# Tuning a minibinder against a nuclear transport factor 2 family protein

The target was a nuclear transport factor 2 family protein from Aestuariivirga sp.

Target sequence: MGLDPVALVVSYHKALNRYDAEEVKRFFAPDARYLSPGVNGAIAGRDAIIAAFSAYFAEHPDQHAVDESIVALNPCAARSVWRLAATSTSTGEAYERRGTETVTFDESGLIVSVVVEDQ

Starting binder: SLKQQEKKAKLIRVLEIIIELKERLGLDSDEYEELLEAVEENPNFTKSDAIDSMRDIKKALRELDDKLEENADDEEGEELMRELSEAIYDLIQ

Backbone model:
């Protein structure tokens, strides 16, 4: 009776690629933490994380990410190797990001931690 | 320009895959067929048009993802979704 963290990450990333903030919100525990190089430190709490995603979606209206691999680290965590394409709204130029993402879940399957590392 | 013609061709490819998936899954593809025709007939297509189409593409992704989850053993449908995801990535580049 364990979680399937790889399947959960797949579903979470599909919601992100659809820019569906309401669906993305449902993946997160209320006290989840989100760490990315693009923020100074961690974003704490589901509401703050979703606000950051909403702002990010507005700034990058055509963003799309592809997972090159997703592997389980343990029964409650998975790591994705990803690449992302987007257009800069300020320059109009396409750009690419690559990196890894480690997503950790609580026992109910809600995200409690996301750690993003850019390449 | 050549870059704008490349973007147009990539958008056409994305829309063609969306239409194929919708037809495979028994969904109404008329709106995307109309969009495909409008793109094909646009002599003044620009990069901005490709960006504007992303909203329609993201909406199609939701419908297609939901329908494929209902048909969990459709390996060919899942392969087309992977092709769609790669085509969207290429369009943005």
């Amino acid at each position: 009776m364990g979680l399937d963290p790889v399947a959960l990450v797949v579903s979470y990333h599909k919601a992100l690629n659809r820019y569906d903030a309401e669906e993305v919100k449902r993946f997160f525990a209320p006290d989840a933490r989100y760490l990315s190089p693009g923020v100074n430190g961690a974003i704490a709490g589901r509401d703050a994380i979703i606000a950051a995603f909403s702002a990010y979606f507005a700034e990058h209206p055509d963003q799309h990410a592809v997972d090159e691999s997703i592997v389980a680290l343990n029964p409650c965590a998975a790591r994705s190797v990803w690449r992302l394409a987007a257009t800069s709204t300020s320059t109009g130029e396409a750009y690419e990001r690559r990196g890894t993402e480690t997503v950790t879940f609580d026992e109910s399957g809600l995200i409690v931690s996301v750690v993003v590392e850019d390449q | 320009s050549l870059k704008q013609q490349e973007k147009k061709a990539k958008l056409i490819r994305v829309l063609e895959i969306i239409i194929e998936l919708k037809e495979r899954l028994g969904l109404d593809s008329d709106e995307y067929e109309e969009l495909l025709e409008a793109v094909e007939e646009n002599p003044n297509f620009t990069k901005s048009d490709a960006i504007d189409s992303m909203r329609d593409i993201k909406k199609a992704l939701r419908e297609l993802d939901d329908k494929l989850e209902e048909n969990a053993d459709d390996e060919e449908g899942e392969e087309l979704m992977r092709e769609l995801s790669e085509a969207i990535y290429d369009l943005i580049q």

All structures and outcomes here came from computation, not from measurement.

## Trial 1: I51L

Under I51L, predicted binding to the target was essentially unaffected. Ile51, on the binder's third helix, had rested against target Thr87, whereas leucine leaned on target Asp62. One nonpolar contact apparently substituted for another, and the starting sequence remained the working design.

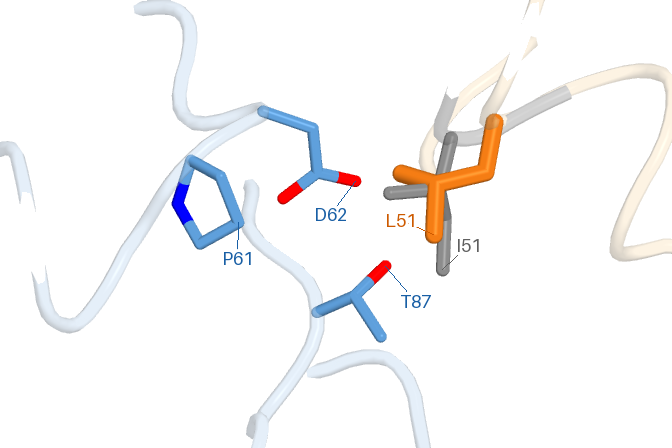
I51L, with the old side chain in gray, the new one in orange, and target Pro61, Asp62 and Thr87 in blue. Only one of the repeated predictions is pictured each time, with dashes for its possible hydrogen bonds; the text goes by what most predictions agree on, which may be fewer bonds.

## Trial 2: P43E, K47V, I51L and E78Q

Under these four mutations, computed affinity held steady. Val47, on helix 3, gave up lysine's hydrogen bond to the backbone of target Gly92, and Leu51 again shifted from target Thr87 to Asp62. Binder positions 43, in a loop, and 78, on helix 4, made no lasting target contact before or after. The set was not kept.

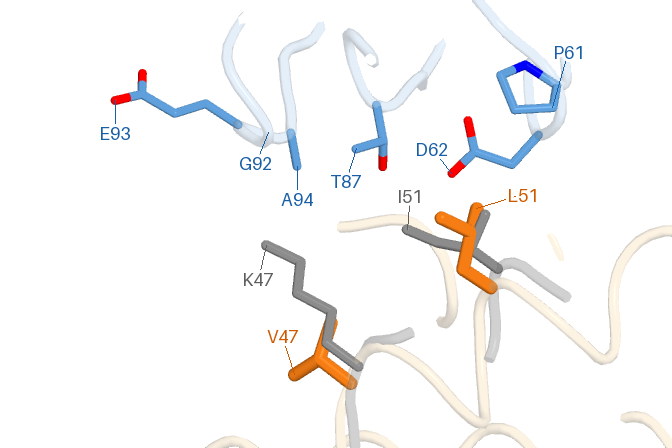
I51L and K47V near target Asp62, Thr87 and Gly92.

## Trial 3: D65W

Variant D65W behaved as a compromised binder in the prediction. Asp65, on helix 3, had formed salt bridges with target Lys14 and Arg18, and the variant could not be placed reliably on the target. Losing a negative charge beside two basic residues was a plausible cause. Aspartate stayed.

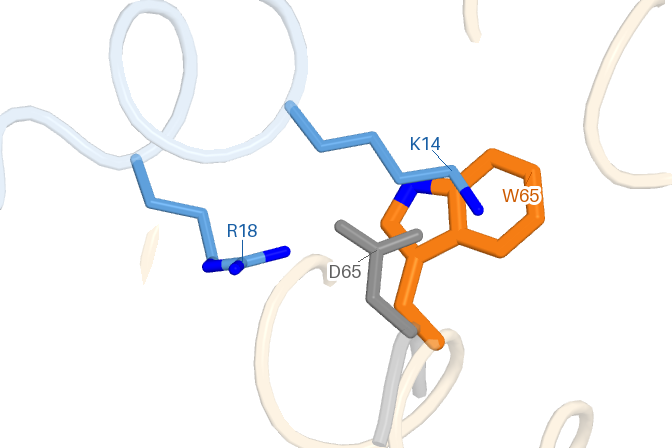
D65W beside target Lys14 and Arg18.

## Trial 4: S85R, I88V, Y89F and I92P

Together, these mutations were predicted to leave the binder holding the target far less tightly. All four lay on helix 4, where Ser85 and Ile88 had met target His64, Tyr89 had hydrogen-bonded to target Glu96, and Ile92 had covered target Asp62, His64, Ala85 and Ala86. No dependable complex emerged, and the set was dropped. Proline can disrupt a helix and phenylalanine lacks tyrosine's hydroxyl, but this trial could not apportion the blame.

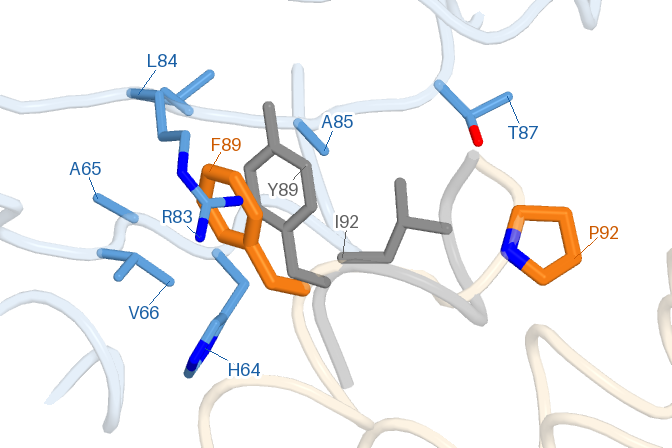
Y89F and I92P laid onto the working design's pose, near target His64, Val66, Arg83 and Ala85.

## Trial 5: S85T

S85T left the design a much weaker binder in the model. Binder Ser85 had hydrogen-bonded to target His64 through both its backbone and its side chain; with threonine, the binding mode became uncertain. Threonine retains a hydroxyl but adds a methyl branch, so the site may have had too little room for it. Serine was retained.

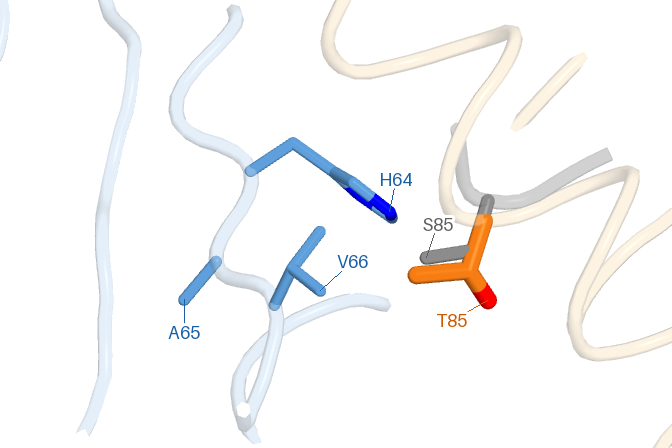
S85T beside target His64, Ala65 and Val66.

## Trial 6: I92Q

With I92Q introduced, the binder's predicted affinity fell. Glutamine still touched target Asp62 and Ala85 but lost isoleucine's contacts with target His64 and Ala86. A flexible polar amide probably suited this alanine-bearing strand less well than a compact hydrocarbon did, and it was not adopted.

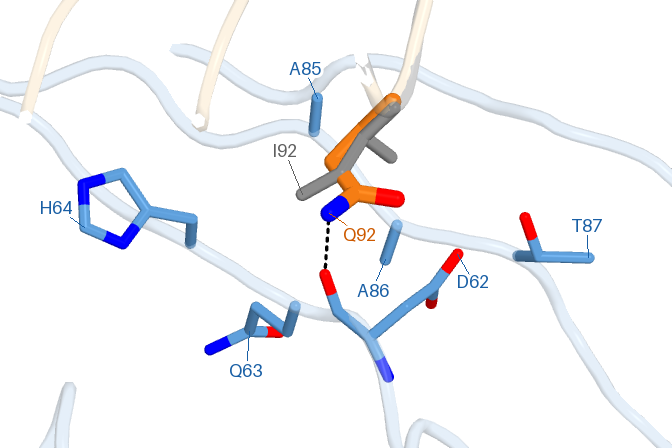
I92Q among target Asp62, His64, Ala85 and Ala86.

## Trial 7: D65N

Under D65N, modelled binding was far worse, and the mutation was discarded. Asparagine is nearly the same size as aspartate but neutral, so it could not reproduce the salt bridges to target Lys14 and Arg18. The variant had no convincing bound arrangement. Alongside D65W, this suggested that losing the charge was damaging even without added bulk.

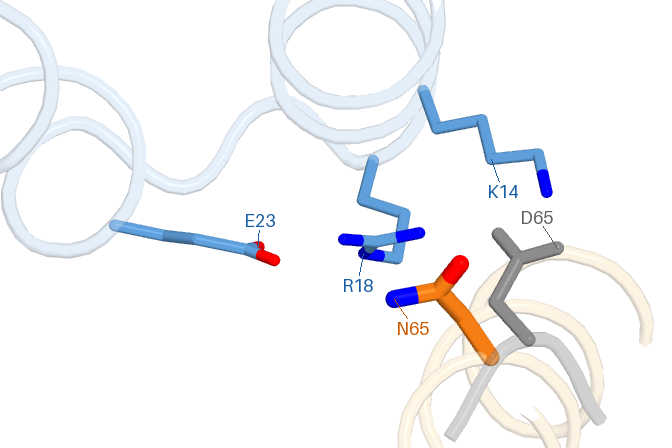
D65N near target Lys14, Arg18 and Glu23.

## Trial 8: E86L

Under E86L, expected affinity stayed about level. Glu86, on the binder's fourth helix, had formed a salt bridge with target Arg83, while leucine settled against target Val66. The new hydrophobic contact may have offset the lost ion pair. The working design kept glutamate.

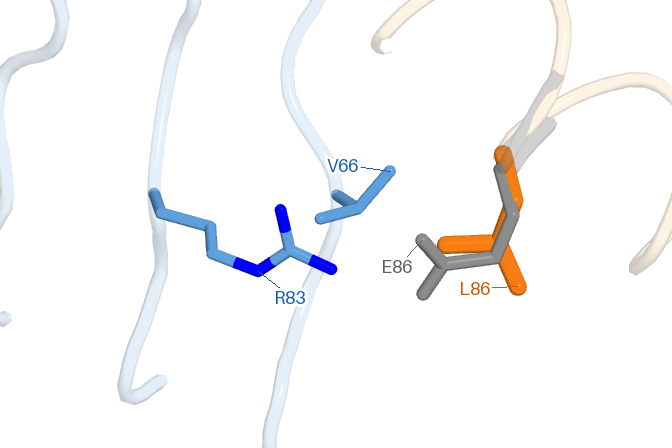
E86L with target Val66 and Arg83.

## Trial 9: K58Y, L61W, S85Q and Y89L

This variant was predicted to be a severely compromised binder. On helix 3, Lys58 had hydrogen-bonded to the backbones of target Asn17 and Gln63, while Leu61 had only grazed the target. On helix 4, Ser85 had engaged target His64, and Tyr89 had spread across target Val66, Arg83, Leu84, Ala85 and Glu96. With so much altered and no trustworthy pose, no single cause could be identified. None of the mutations was kept.

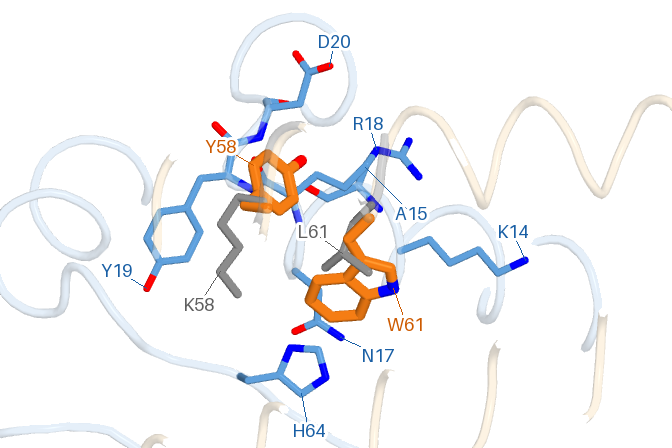
K58Y and L61W laid onto the working design's pose, near target Asn17, Arg18, Tyr19 and His64.

## Trial 10: D65E

By the calculation, D65E left the binder gripping the target more tightly. Glutamate preserved the salt bridge with target Arg18 and still lay against target Lys14, though it no longer formed a salt bridge there. Of the replacements tried at this position, it alone kept the negative charge, and its extra methylene may have positioned that charge better. D65E entered the working design.

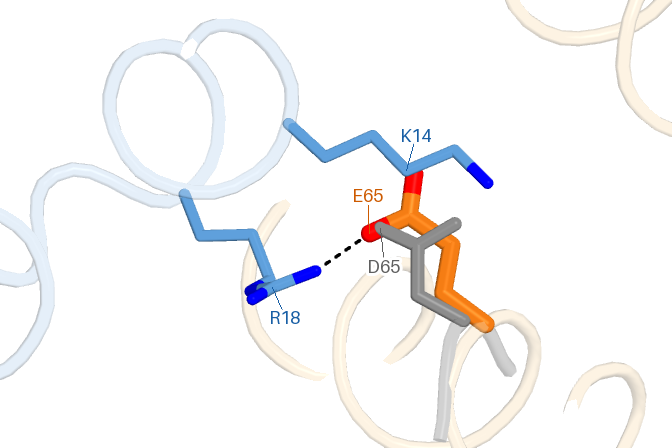
D65E beside target Lys14 and Arg18.

## Trial 11: K47L

K47L made the design a weaker predicted binder and was rejected. The hydrogen bond from binder Lys47 to the backbone of target Gly92 disappeared, and leucine found no stable contact. That loss may have mattered, but K47V had removed the same bond in trial 2 without a net penalty, so the bond alone did not explain the result.

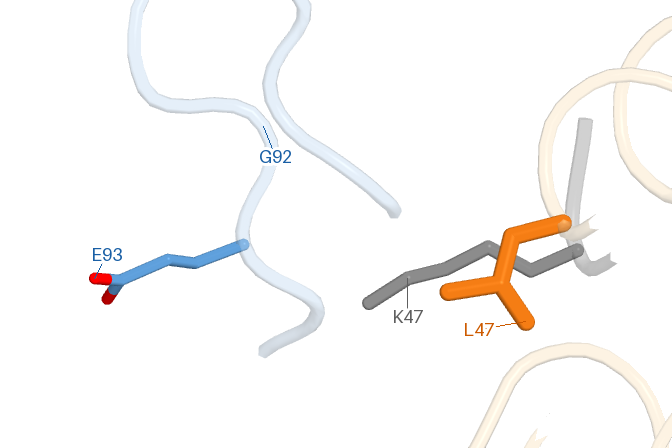
K47L near target Gly92 and Glu93.

## Trial 12: I92V

With I92V introduced, computed affinity rose. Valine, one carbon smaller, let go of target His64 but stayed against target Asp62, Ala85 and Ala86. Elsewhere, binder Lys58 gained contact with target Arg18, and binder Tyr89 gained a hydrogen bond to the backbone of target Leu84. A shorter side chain that, unlike glutamine, remained nonpolar may have let the helices seat more closely. I92V was carried forward.

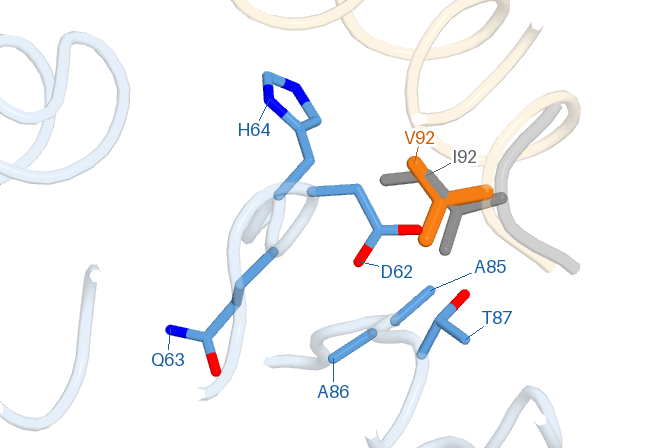
I92V among target Asp62, His64, Ala85 and Ala86.

## Trial 13: E41A, S53A, R62K and Q93A

Under these mutations, predicted binding was better, and all four joined the working design. Binder positions 41, on helix 2, and 53, on helix 3, had no persistent target contact in either form. Arg62, on helix 3, had formed salt bridges with target Asp20 and Glu23; lysine lost both and remained against the similarly charged target Arg18. At the binder's C-terminus, Ala93 still touched target Glu96 but lacked glutamine's hydrogen bond to it. These lost interactions did not account for the gain, and no mutation could be credited individually.

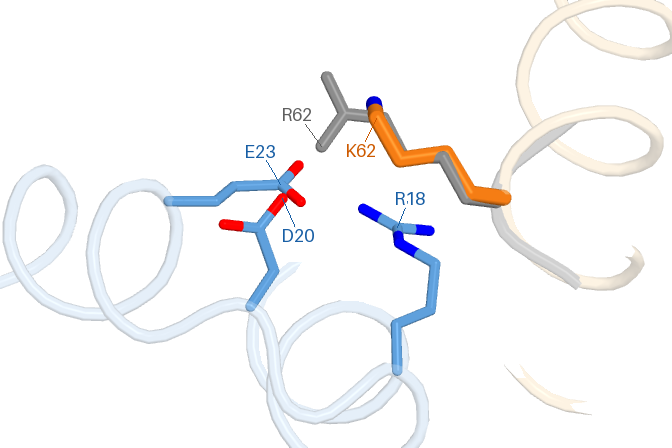
R62K near target Arg18, Asp20 and Glu23.

## Trial 14: I51F

Under I51F, modelled affinity went down. Phenylalanine kept the contact with target Thr87 and also reached target Pro61 and Asp62, but binder Leu61 lost its contact with target Arg18. Since leucine had been tolerated at position 51, the larger ring may have nudged helix 3 out of place, gaining local contacts at a cost farther along. Ile51 stayed.

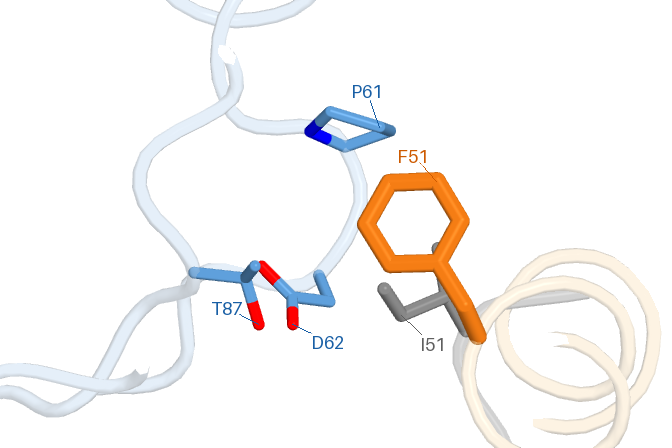
I51F with target Pro61, Asp62 and Thr87.

## Trial 15: D56G

In the prediction, variant D56G behaved much like the working design. Position 56 lay on the binder's third helix, but neither residue consistently engaged the target. Glycine tends to destabilize helices, though no such cost was evident here. The mutation was not kept.

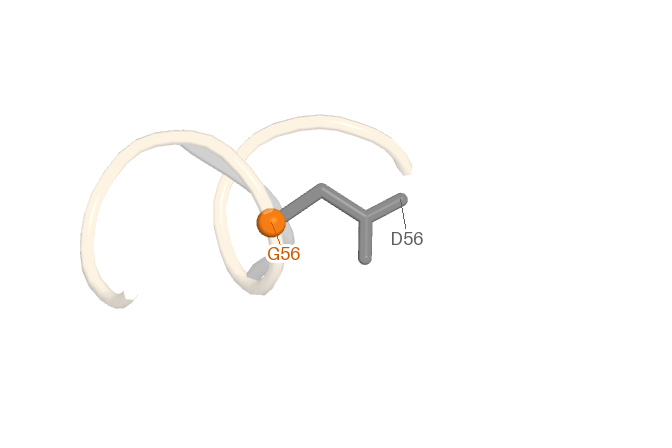
D56G, with no target residue close enough to be drawn.

## Trial 16: Q4M

Q4M was expected to leave the binder holding the target about as tightly as before. Neither glutamine nor methionine made lasting target contact from helix 1, which probably explained the lack of effect. The working design was unchanged.

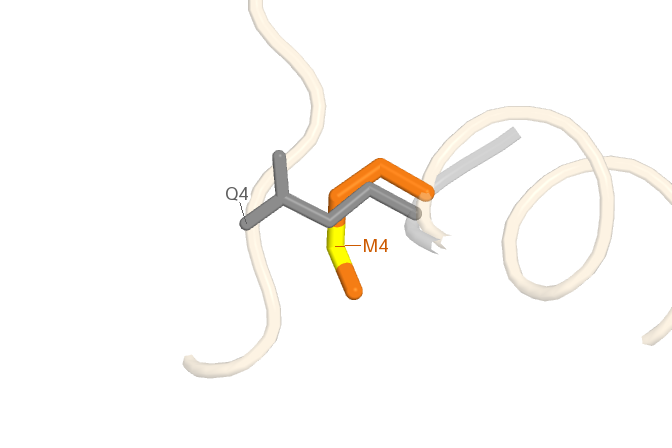
Q4M, with no target residue near enough to appear.

## Trial 17: M54R, K58Y, V92Y and A93Y

These mutations left a far weaker binder in the model and were dropped. Met54, on helix 3, had rested on target Asp62, and binder Lys58 had supplied hydrogen bonds to the target's backbone. Binder Val92 and Ala93 had fitted against target Ala85 and Glu96, respectively. Three new aromatic rings could have crowded the interface, but no reliable structure was available to check this.

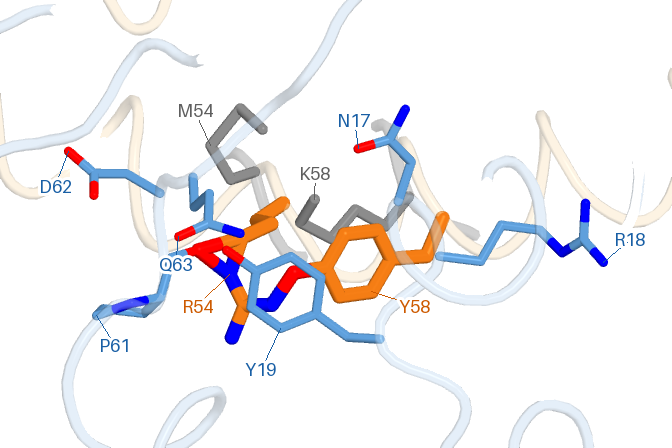
K58Y and M54R near target Asn17, Tyr19, Asp62 and Gln63.

## Trial 18: M54L, K62I, I88L and Y89A

With these mutations introduced, predicted affinity fell sharply. Binder Met54, Lys62 and Ile88 had contacted target Asp62, Arg18 and His64, respectively, and the variant's placement was uncertain. Removing the broad ring of binder Tyr89 from the target's strands was a plausible contributor, though it was never tested alone. The set was rejected.

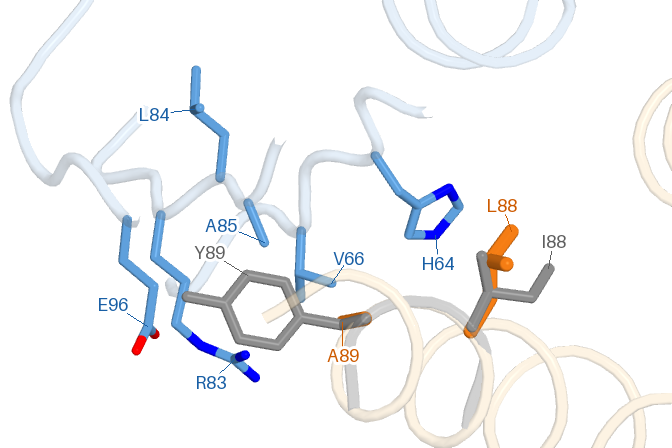
Y89A and I88L laid onto the working design's pose, near target His64, Val66, Arg83 and Glu96.

## The resulting design

The best design carried E41A, S53A, R62K, D65E, I92V and Q93A. It was predicted to bind far better than the starting sequence, with a confidently modelled interface.

Final sequence: SLKQQEKKAKLIRVLEIIIELKERLGLDSDEYEELLEAVEANPNFTKSDAIDAMRDIKKALKELEDKLEENADDEEGEELMRELSEAIYDLVA

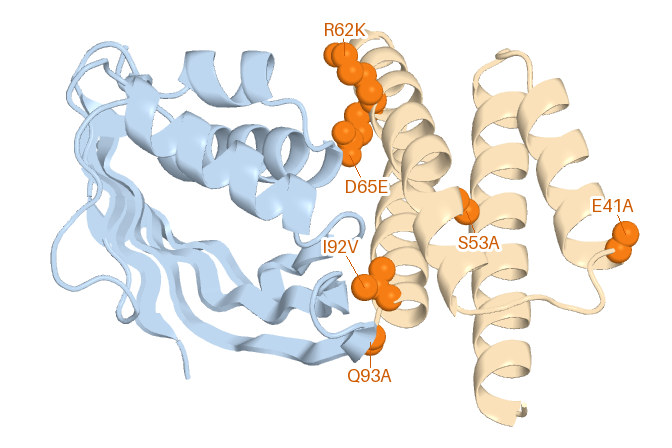
The whole final complex, with the target in pale blue, the binder in pale orange, and side chains that differ from the start as orange spheres.

## What the predictions favored

Binder helices 3 and 4 carried the interface. On helix 3, the predictions favored an acid at position 65, preferably glutamate, facing target Lys14 and Arg18, and a medium-sized aliphatic residue at 51. Lys47 and Lys58 bonded to the target's backbone, while Met54, Leu61 and Lys62 added packing; of these five, only position 47 was varied alone.

On helix 4, they favored a small serine at 85 against target His64 and a compact, nonpolar valine at 92 against target Ala85 and Ala86. Binder Ile88 also met target His64, and Tyr89 made broad contact with the target's strands, although both were changed only in groups. Binder position 86 accepted either glutamate or leucine.

The changes to avoid, by these predictions, were neutralizing position 65, adding even a methyl branch at 85, and placing glutamine at 92, phenylalanine at 51 or leucine at 47. Every combination that replaced binder Lys58 or Tyr89 also had far worse predicted binding.